Mutations in a minibinder against an HTH-like domain-containing protein

The target is an HTH-like domain-containing protein from Flavobacteriales.

Target sequence: MEIKELSDILSHNYTNAYNGEKVVQIHLFGIKYGEIIRKEKYSSKDIINQSGLNESYVTELNKGIKLREKVVFENDELELNNLGKILKDNYENAKNGETVSSIYLFGIKYGKLIKTKNYSINEIISISEINDSYFAELNKGIKLSEYITIK

Starting minibinder sequence: MSFDELVKLIQEVKNEAEELLRRLKNKEISDEEFDRKDDEILDKIAMYYKLADNFNPKDKKELYARLSKVNKVAQEILYEDYHQKQARKAQ

In silico complex, binder last:
Amino acid sequence: MEIKELSDILSHNYTNAYNGEKVVQIHLFGIKYGEIIRKEKYSSKDIINQSGLNESYVTELNKGIKLREKVVFENDELELNNLGKILKDNYENAKNGETVSSIYLFGIKYGKLIKTKNYSINEIISISEINDSYFAELNKGIKLSEYITIK
Amino acid sequence: MSFDELVKLIQEVKNEAEELLRRLKNKEISDEEFDRKDDEILDKIAMYYKLADNFNPKDKKELYARLSKVNKVAQEILYEDYHQKQARKAQ
Repeated sequence: MEIKELSDILSHNYTNAYNGEKVVQIHLFGIKYGEIIRKEKYSSKDIINQSGLNESYVTELNKGIKLREKVVFENDELELNNLGKILKDNYENAKNGETVSSIYLFGIKYGKLIKTKNYSINEIISISEINDSYFAELNKGIKLSEYITIK
Repeated sequence: MSFDELVKLIQEVKNEAEELLRRLKNKEISDEEFDRKDDEILDKIAMYYKLADNFNPKDKKELYARLSKVNKVAQEILYEDYHQKQARKAQ
């Protein structure tokens, strides 16, 4: 999605908003399109200017983008915490002699998620409270997730 | 094995990992050679943790801190490899 398309959408949403709801539409636009704006590295100032909106609204667009980022960050923190707890449970419930296998299976099962979200392996290990020495086994399990699927 | 000898081995595997990452980023390595070298680095990391477990608590903590830096490079390799393979699928 190009900056002109974004600016046209923002202009439309602003123009059609009722009086008293115009700032809300800017915030909602920043929430809805914040990922694209950051990924493509578009300037909020450029988007506002191309929309024909007053430059004072750059701050309000940035607030909407930051609100989206905060929600995504909080959801990612919860998911990362859950992954660490799952690894901990798998490790603690493993039978004697199956500890390394439990780490491999965790890496295979969640490896696509971990790679897609770019989660830190070291943070997952830290949350799980297993020894850092298991980094290599977890890394290998995550690598194997490209070739093996566990439902 | 002495503490200083293991520190040198850990630094060597870190250098190996950094070189592998550079070759991967520059697309100077085949998939077969990459997989072999990546597995060698991970195997060394696991072995060096086992060796570090034989040291007193103060030295073990230092060795673990050094190995953590190698792990960070190994993680960068994992994600760079994933990124490149995803880009090939999109073509």

All structures and binding outcomes described here are computed, not measured.

Consider Q75M, in the binder's third helix, where Gln75 packs against the target's Ser120 and Ile121 and hydrogen-bonds to the Ile121 backbone. The mutation is predicted to worsen binding greatly, and the starting design remains the parent sequence. No reliable bound arrangement emerges. Methionine has a similar reach but no amide, so the loss of the backbone hydrogen bond is a likely cause.

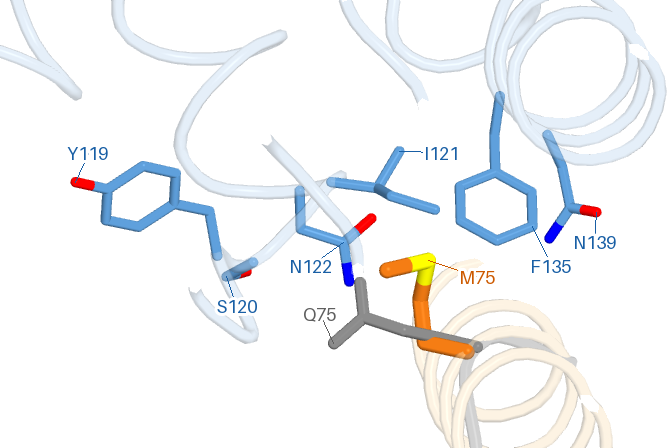
Q75M laid onto the parent's pose near the target's Ser120 and Ile121, with the old side chain in gray, the new one in orange and target residues in blue. Throughout, dashed lines are the polar contacts of just the one model drawn; some don't hold up in repeat predictions, and the text doesn't count them.

Consider L78F, further along that helix, where leucine rests against the target's Lys115, Ile142 and Lys143. Relative to the parent sequence, the predicted affinity is lowered, and leucine stays. The complex cannot be modelled with confidence. Phenylalanine is also hydrophobic, which suggests that its broad, rigid ring is the wrong shape for this site.

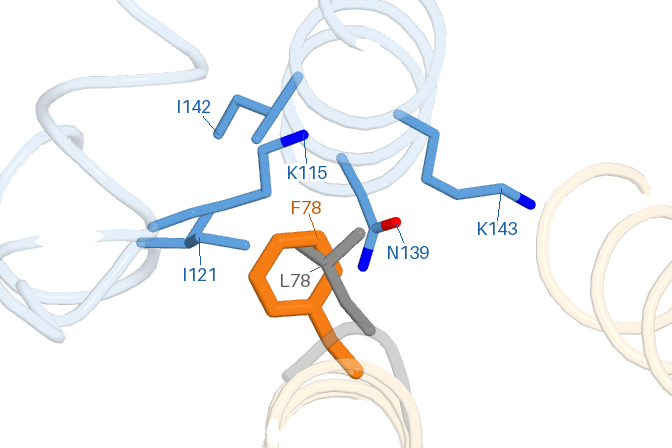
L78F beside the target's Lys115, Ile142 and Lys143.

Y64N+L78W+K89R alters three positions in the third helix. Tyr64 hydrogen-bonds to the target's Asn131 and packs against Asn131 and Asp132, Leu78 has the contacts just described, and Lys89 forms a salt bridge with the target's Glu146. The combination greatly weakens predicted binding and is discarded. Its placement on the target is uncertain. Tryptophan may repeat the difficulty seen with phenylalanine, but the effects of the three mutations cannot be separated.

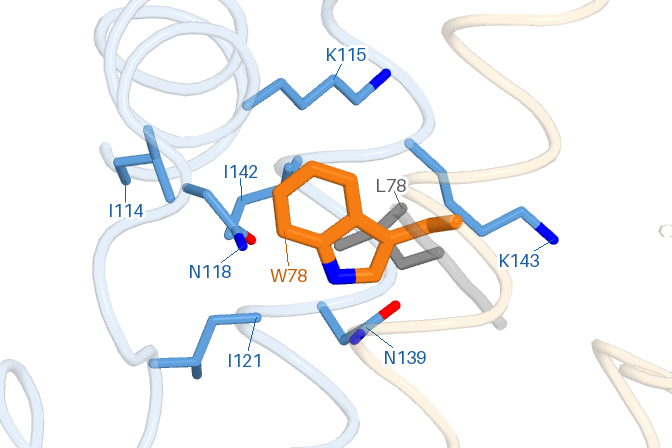
L78W among the target's Lys115, Ile121, Ile142 and Lys143.

Consider D35N, which neutralizes a second-helix aspartate that has no persistent contact with the target. It tends to leave predicted binding about where it was, and is not retained. Asn35 also finds no regular partner, so the charge appears to matter little in this parent sequence.

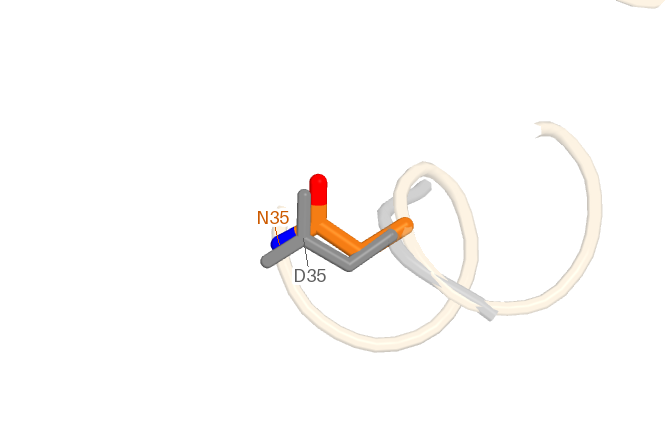
D35N, with no target residue near enough to be drawn.

Consider Y82S, late in the third helix, where tyrosine packs against the target's Lys115 and Glu146 and hydrogen-bonds to Thr116. The computed affinity is raised, and this design becomes the parent sequence. Ser82 still touches Lys115 and now hydrogen-bonds to Glu146. Elsewhere, the binder's Asp35 gains a salt bridge with the target's Lys143, and its Ser68 gains hydrogen bonds to the target's Asn122, including one involving backbone. Removing the ring may let the binder settle more favorably along the whole interface.

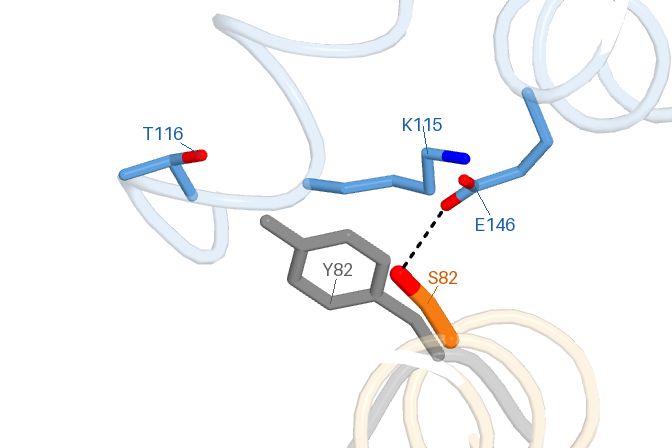
Y82S beside the target's Lys115, Thr116 and Glu146.

Y49F removes the hydroxyl from a second-helix tyrosine that lies against the target's Asp132 and Ser133. It weakens predicted binding and is set aside. Phe49 keeps the same neighbors, and the binder's Gln75 gains contact with the target's Phe135. However, the new Asp35 salt bridge, the Ser68 backbone hydrogen bond and the packing of Tyr64 on the target's Asp132 disappear. Tyrosine may better suit this polar patch, although the local contacts do not explain the difference.

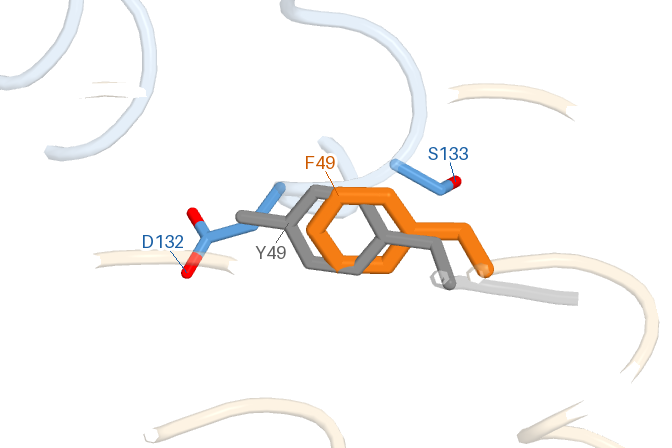
Y49F beside the target's Asp132 and Ser133.

Consider D38N, at a second-helix aspartate that forms a salt bridge with the target's Lys143. It tends to improve binding in the predictions and enters the parent sequence. Asn38 only grazes Lys143, and the binder's Asp39 also loses its bridge to that lysine, while Leu78 gains packing against the target's Asn139. With Asp35 already serving Lys143, further clustered acids may offer little in return for their mutual repulsion and the cost of shedding water.

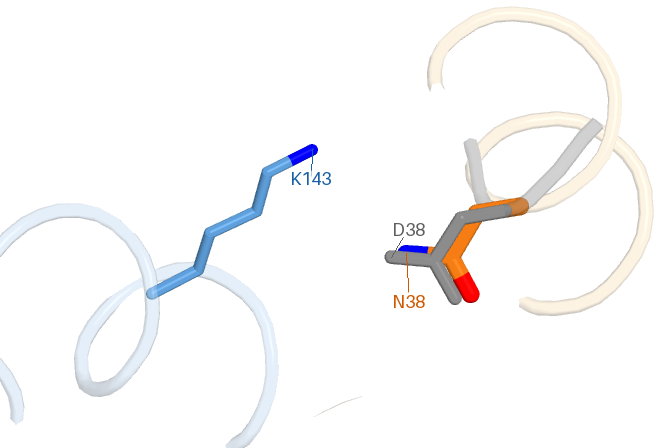
D38N near the target's Lys143.

Consider L42M, one helical turn along, where leucine packs against the target's Ala136, Asn139 and Lys140. Relative to the parent sequence, the modelled affinity is lowered, so leucine is kept. Met42 touches Ala136 and Asn139 but not Lys140, and the binder's Leu78 loses its contact with Asn139. A branched side chain probably fills this part of the helical surface better than a slender, flexible one.

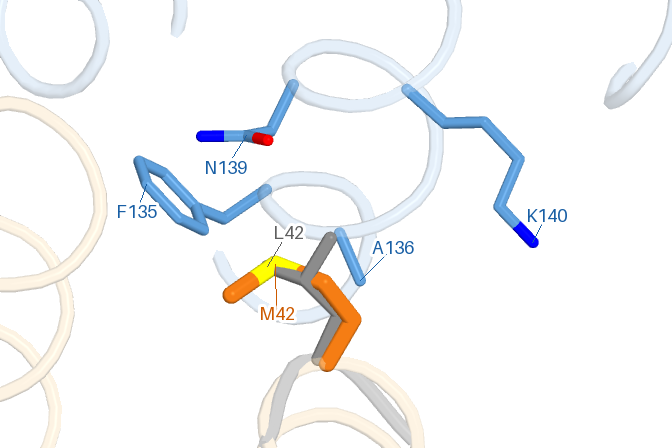
L42M against the target's Ala136, Asn139 and Lys140.

Y79F changes a third-helix tyrosine that packs against the target's Lys115 and Asn118 and hydrogen-bonds to the backbone of Tyr119. It is predicted to strengthen binding and is carried forward. Phe79 gives up the hydrogen bond, keeps the packing and also reaches the target's Ile114. The ring may sit closer to this nonpolar side chain once it has no hydroxyl to satisfy.

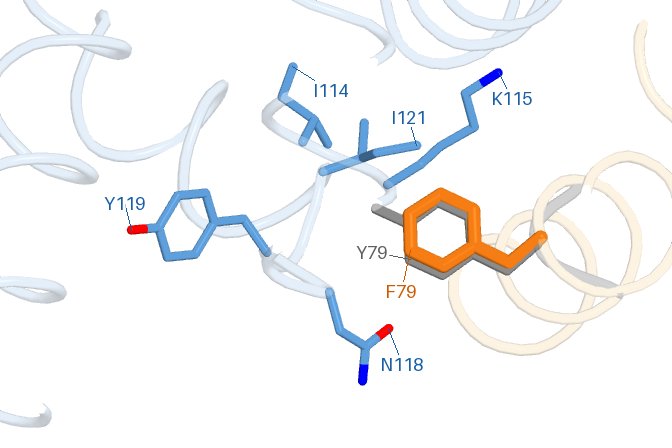
Y79F near the target's Ile114, Lys115, Asn118 and Tyr119.

Consider N71M, in the middle of the third helix, where asparagine now hydrogen-bonds to the target's Asn122 and packs against Phe135. It is expected to worsen binding greatly and is not kept. Met71 touches both residues without the hydrogen bond. The binder's Leu42 gains contact with Phe135, but Tyr64 loses its hydrogen bond to the target's Asn131, and Ser68 its backbone bond to Asn122. The amide seems to support a polar network that packing cannot replace.

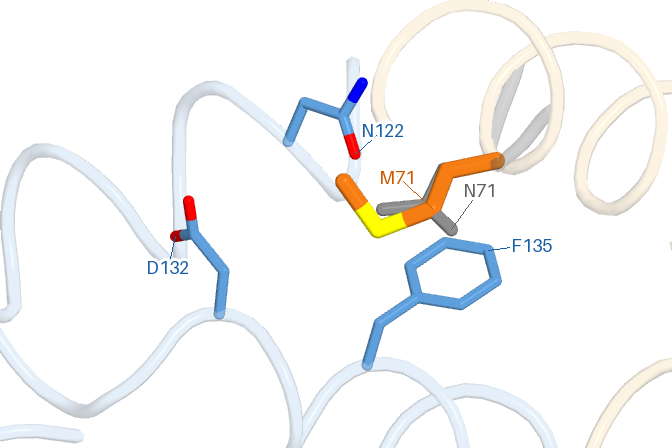
N71M beside the target's Asn122, Asp132 and Phe135.

Consider L78V, which shortens the leucine now lying against the target's Asn139, Ile142 and Lys143. The predicted affinity is lowered sharply, and the parent sequence stands. Val78 contacts the target's Lys115 and Ile121 instead. The binder's Gln75 and Lys85 gain interactions, but Ser68 loses its hydrogen bonds to the target's Asn122, and Tyr64 its packing on Asp132. Valine is probably too short and is also less favorable in a helix. Taken with the phenylalanine result, this suggests a narrow tolerance for size and shape.

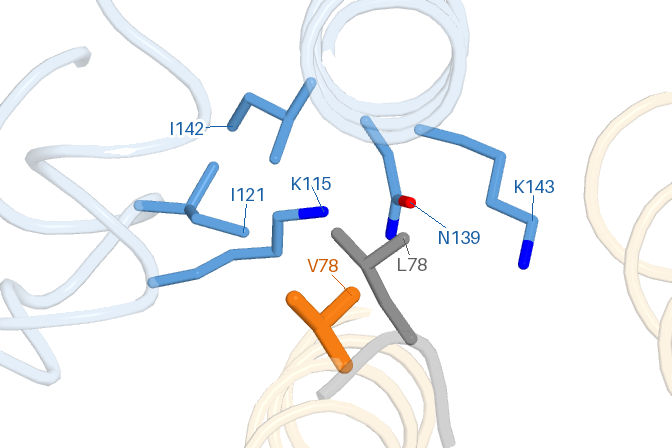
L78V among the target's Lys115, Ile121, Asn139, Ile142 and Lys143.

E18K reverses the charge of a first-helix residue that makes no sustained contact with the target. It leaves predicted binding essentially unchanged and is not adopted. Lys18 likewise stays clear of the target, presumably too far away for its charge to matter.

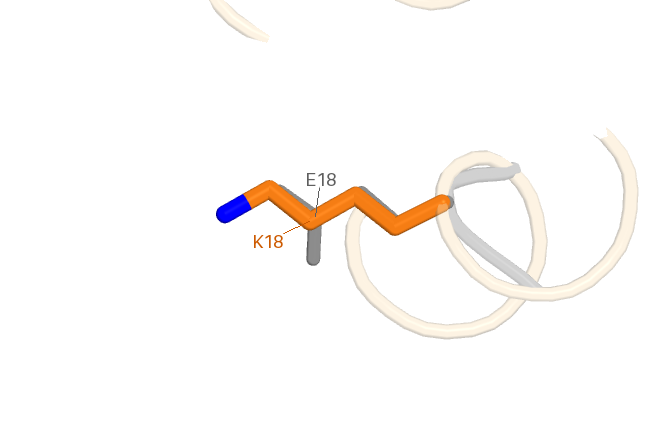
E18K, with no target residue within drawing range.

Consider Q75F, at the glutamine that now hydrogen-bonds to the backbones of the target's Tyr119 and Ile121 while packing against Ser120 and Ile121. It tends to make predicted binding much worse, and glutamine is retained. As with methionine, no dependable model of the complex results. Both replacements lack an amide, supporting the inference that this stretch of target backbone needs a hydrogen-bonding partner.

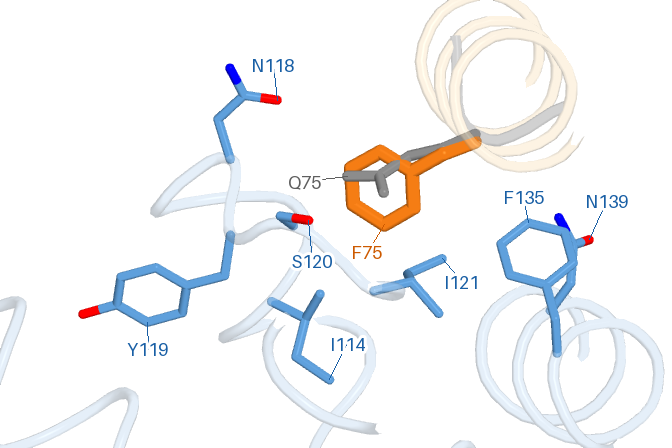
Q75F laid onto the parent's pose near the target's Tyr119, Ser120 and Ile121.

Consider F34L+A52S+K72I. In the second helix, Phe34 only brushes the target's Lys143 and Ala52 has no lasting contact, while Lys72 in the third helix just reaches the target's Asn122. Relative to the parent sequence, the computed affinity is raised, and all three mutations are carried forward. Leu34 and Ser52 have no regular target partners, and Ile72 remains in marginal contact with Asn122. The binder's Lys85 no longer lies close to the target's Lys143, which may relieve repulsion. The contacts otherwise explain little, and no single mutation can be credited.

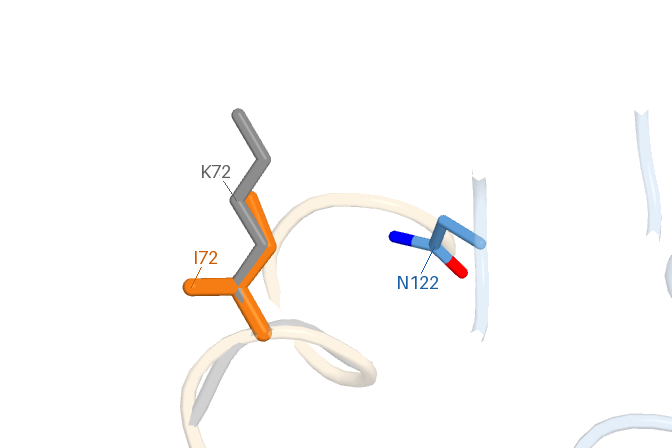
K72I near the target's Asn122.

S68K replaces the third-helix serine that hydrogen-bonds to the target's Asn122. It leaves modelled binding roughly unchanged, and serine stays. Lys68 preserves the backbone hydrogen bond, packs against Asn122 and Asp132, and forms a salt bridge with the target's Asp132. These gains may simply offset the lost serine hydrogen bond and the cost of ordering a long side chain.

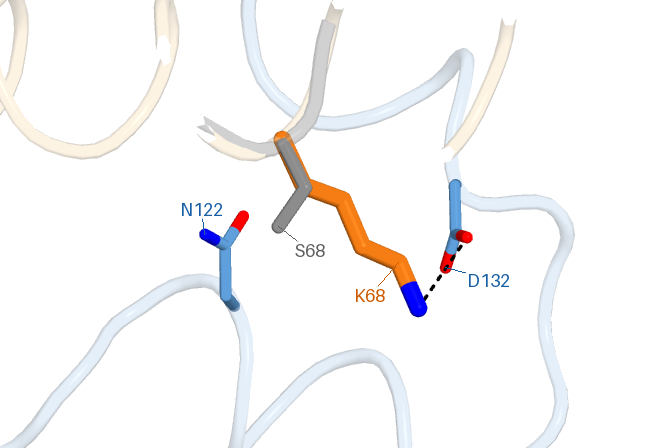
S68K beside the target's Asn122 and Asp132.

Consider N56S, at a binder loop residue with no consistent target contact. It tends to leave predicted binding alone and is not taken up. Ser56 is also uninvolved in the interface, and the loop appears to accept either small polar residue.

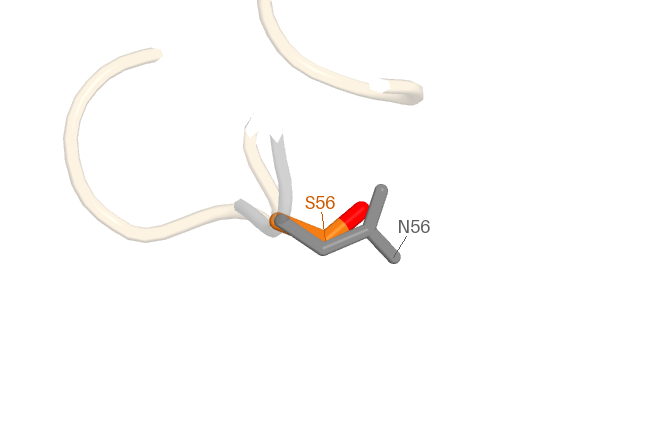
N56S, with no target residue close enough to show.

Consider K69E, at a third-helix lysine that does not regularly meet the target. The predicted affinity is neither appreciably raised nor lowered, and the parent sequence is kept. Glu69 makes no persistent contact either. Although it adjoins the binder's Ser68, it probably points away from the interface.

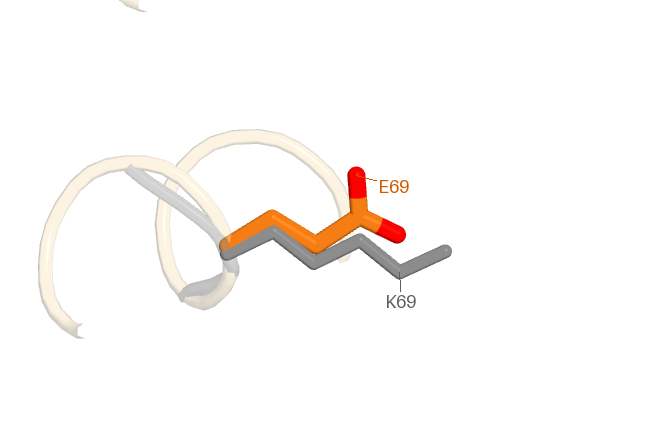
K69E, with no target residue near enough to appear.

N71D places a charge on the residue that hydrogen-bonds to the target's Asn122 and packs against Phe135. It weakens predicted binding and is not retained. Asp71 touches both residues but loses the hydrogen bond. The binder's Ser68 also loses a hydrogen bond to Asn122, and its Ile45 loses contact with Phe135. Aspartate has nearly the shape of asparagine but, like methionine, no side-chain donor, which points to the amide as the useful feature.

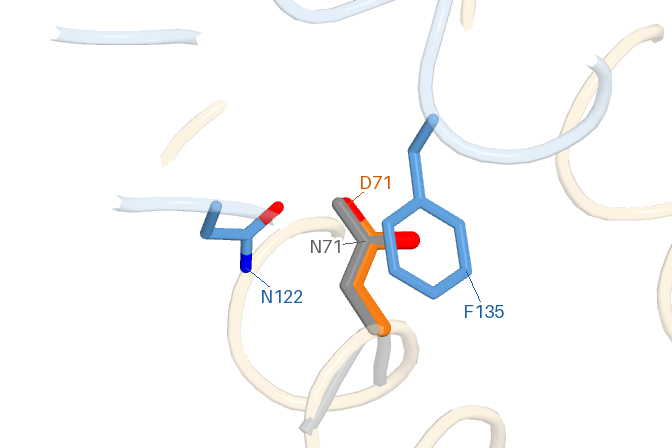
N71D beside the target's Asn122 and Phe135.

The best design is F34L+D38N+A52S+K72I+Y79F+Y82S. It is predicted to bind far better than the starting design, with a confidently modelled interface.

Final minibinder sequence: MSFDELVKLIQEVKNEAEELLRRLKNKEISDEELDRKNDEILDKIAMYYKLSDNFNPKDKKELYARLSKVNIVAQEILFEDSHQKQARKAQ

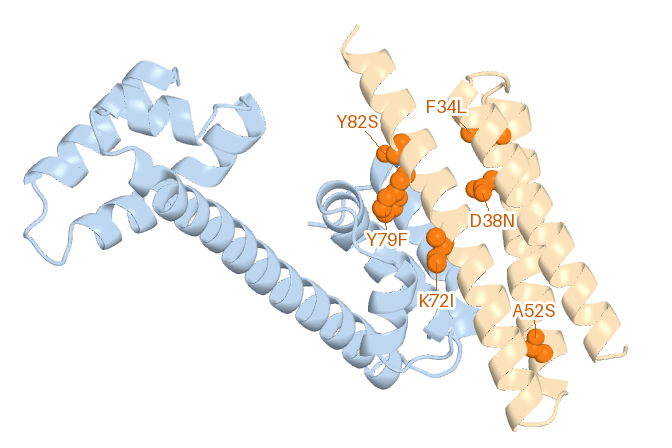
The final complex, with the target in pale blue, the binder in pale orange and side chains that differ from the start as orange spheres.

For this target, the predictions favor a binder that presents nonpolar packing and well-placed amides from its second and third helices. Leucine is preferred at binder position 78, against the target's Asn139, Ile142 and Lys143, and at position 42, against Phe135, Ala136, Asn139 and Lys140. The binder's Ile45 and Ala74 also cover Phe135. Glutamine at 75 pairs with the backbone of the target's Tyr119 and Ile121, and asparagine at 71 with its Asn122. Position 79 favors phenylalanine near the target's Ile114, whereas position 49 favors tyrosine near its Asp132 and Ser133. Position 82 does better with a small serine that hydrogen-bonds to the target's Glu146.

Around these positions, the binder's Asp35 and Asp43 pair with the target's Lys143 and Lys140, respectively, while its Tyr64, Ser68 and Lys85 hydrogen-bond to the target's Asn131, Asn122 and Tyr147. Neutral asparagine is favored over another acid at binder position 38, and the substitutions tried at 18, 56, 68 and 69 make little difference. The predictions argue against removing the amide at 71 or 75, putting an aromatic ring or valine at 78, using methionine at 42, or dropping the hydroxyl at 49.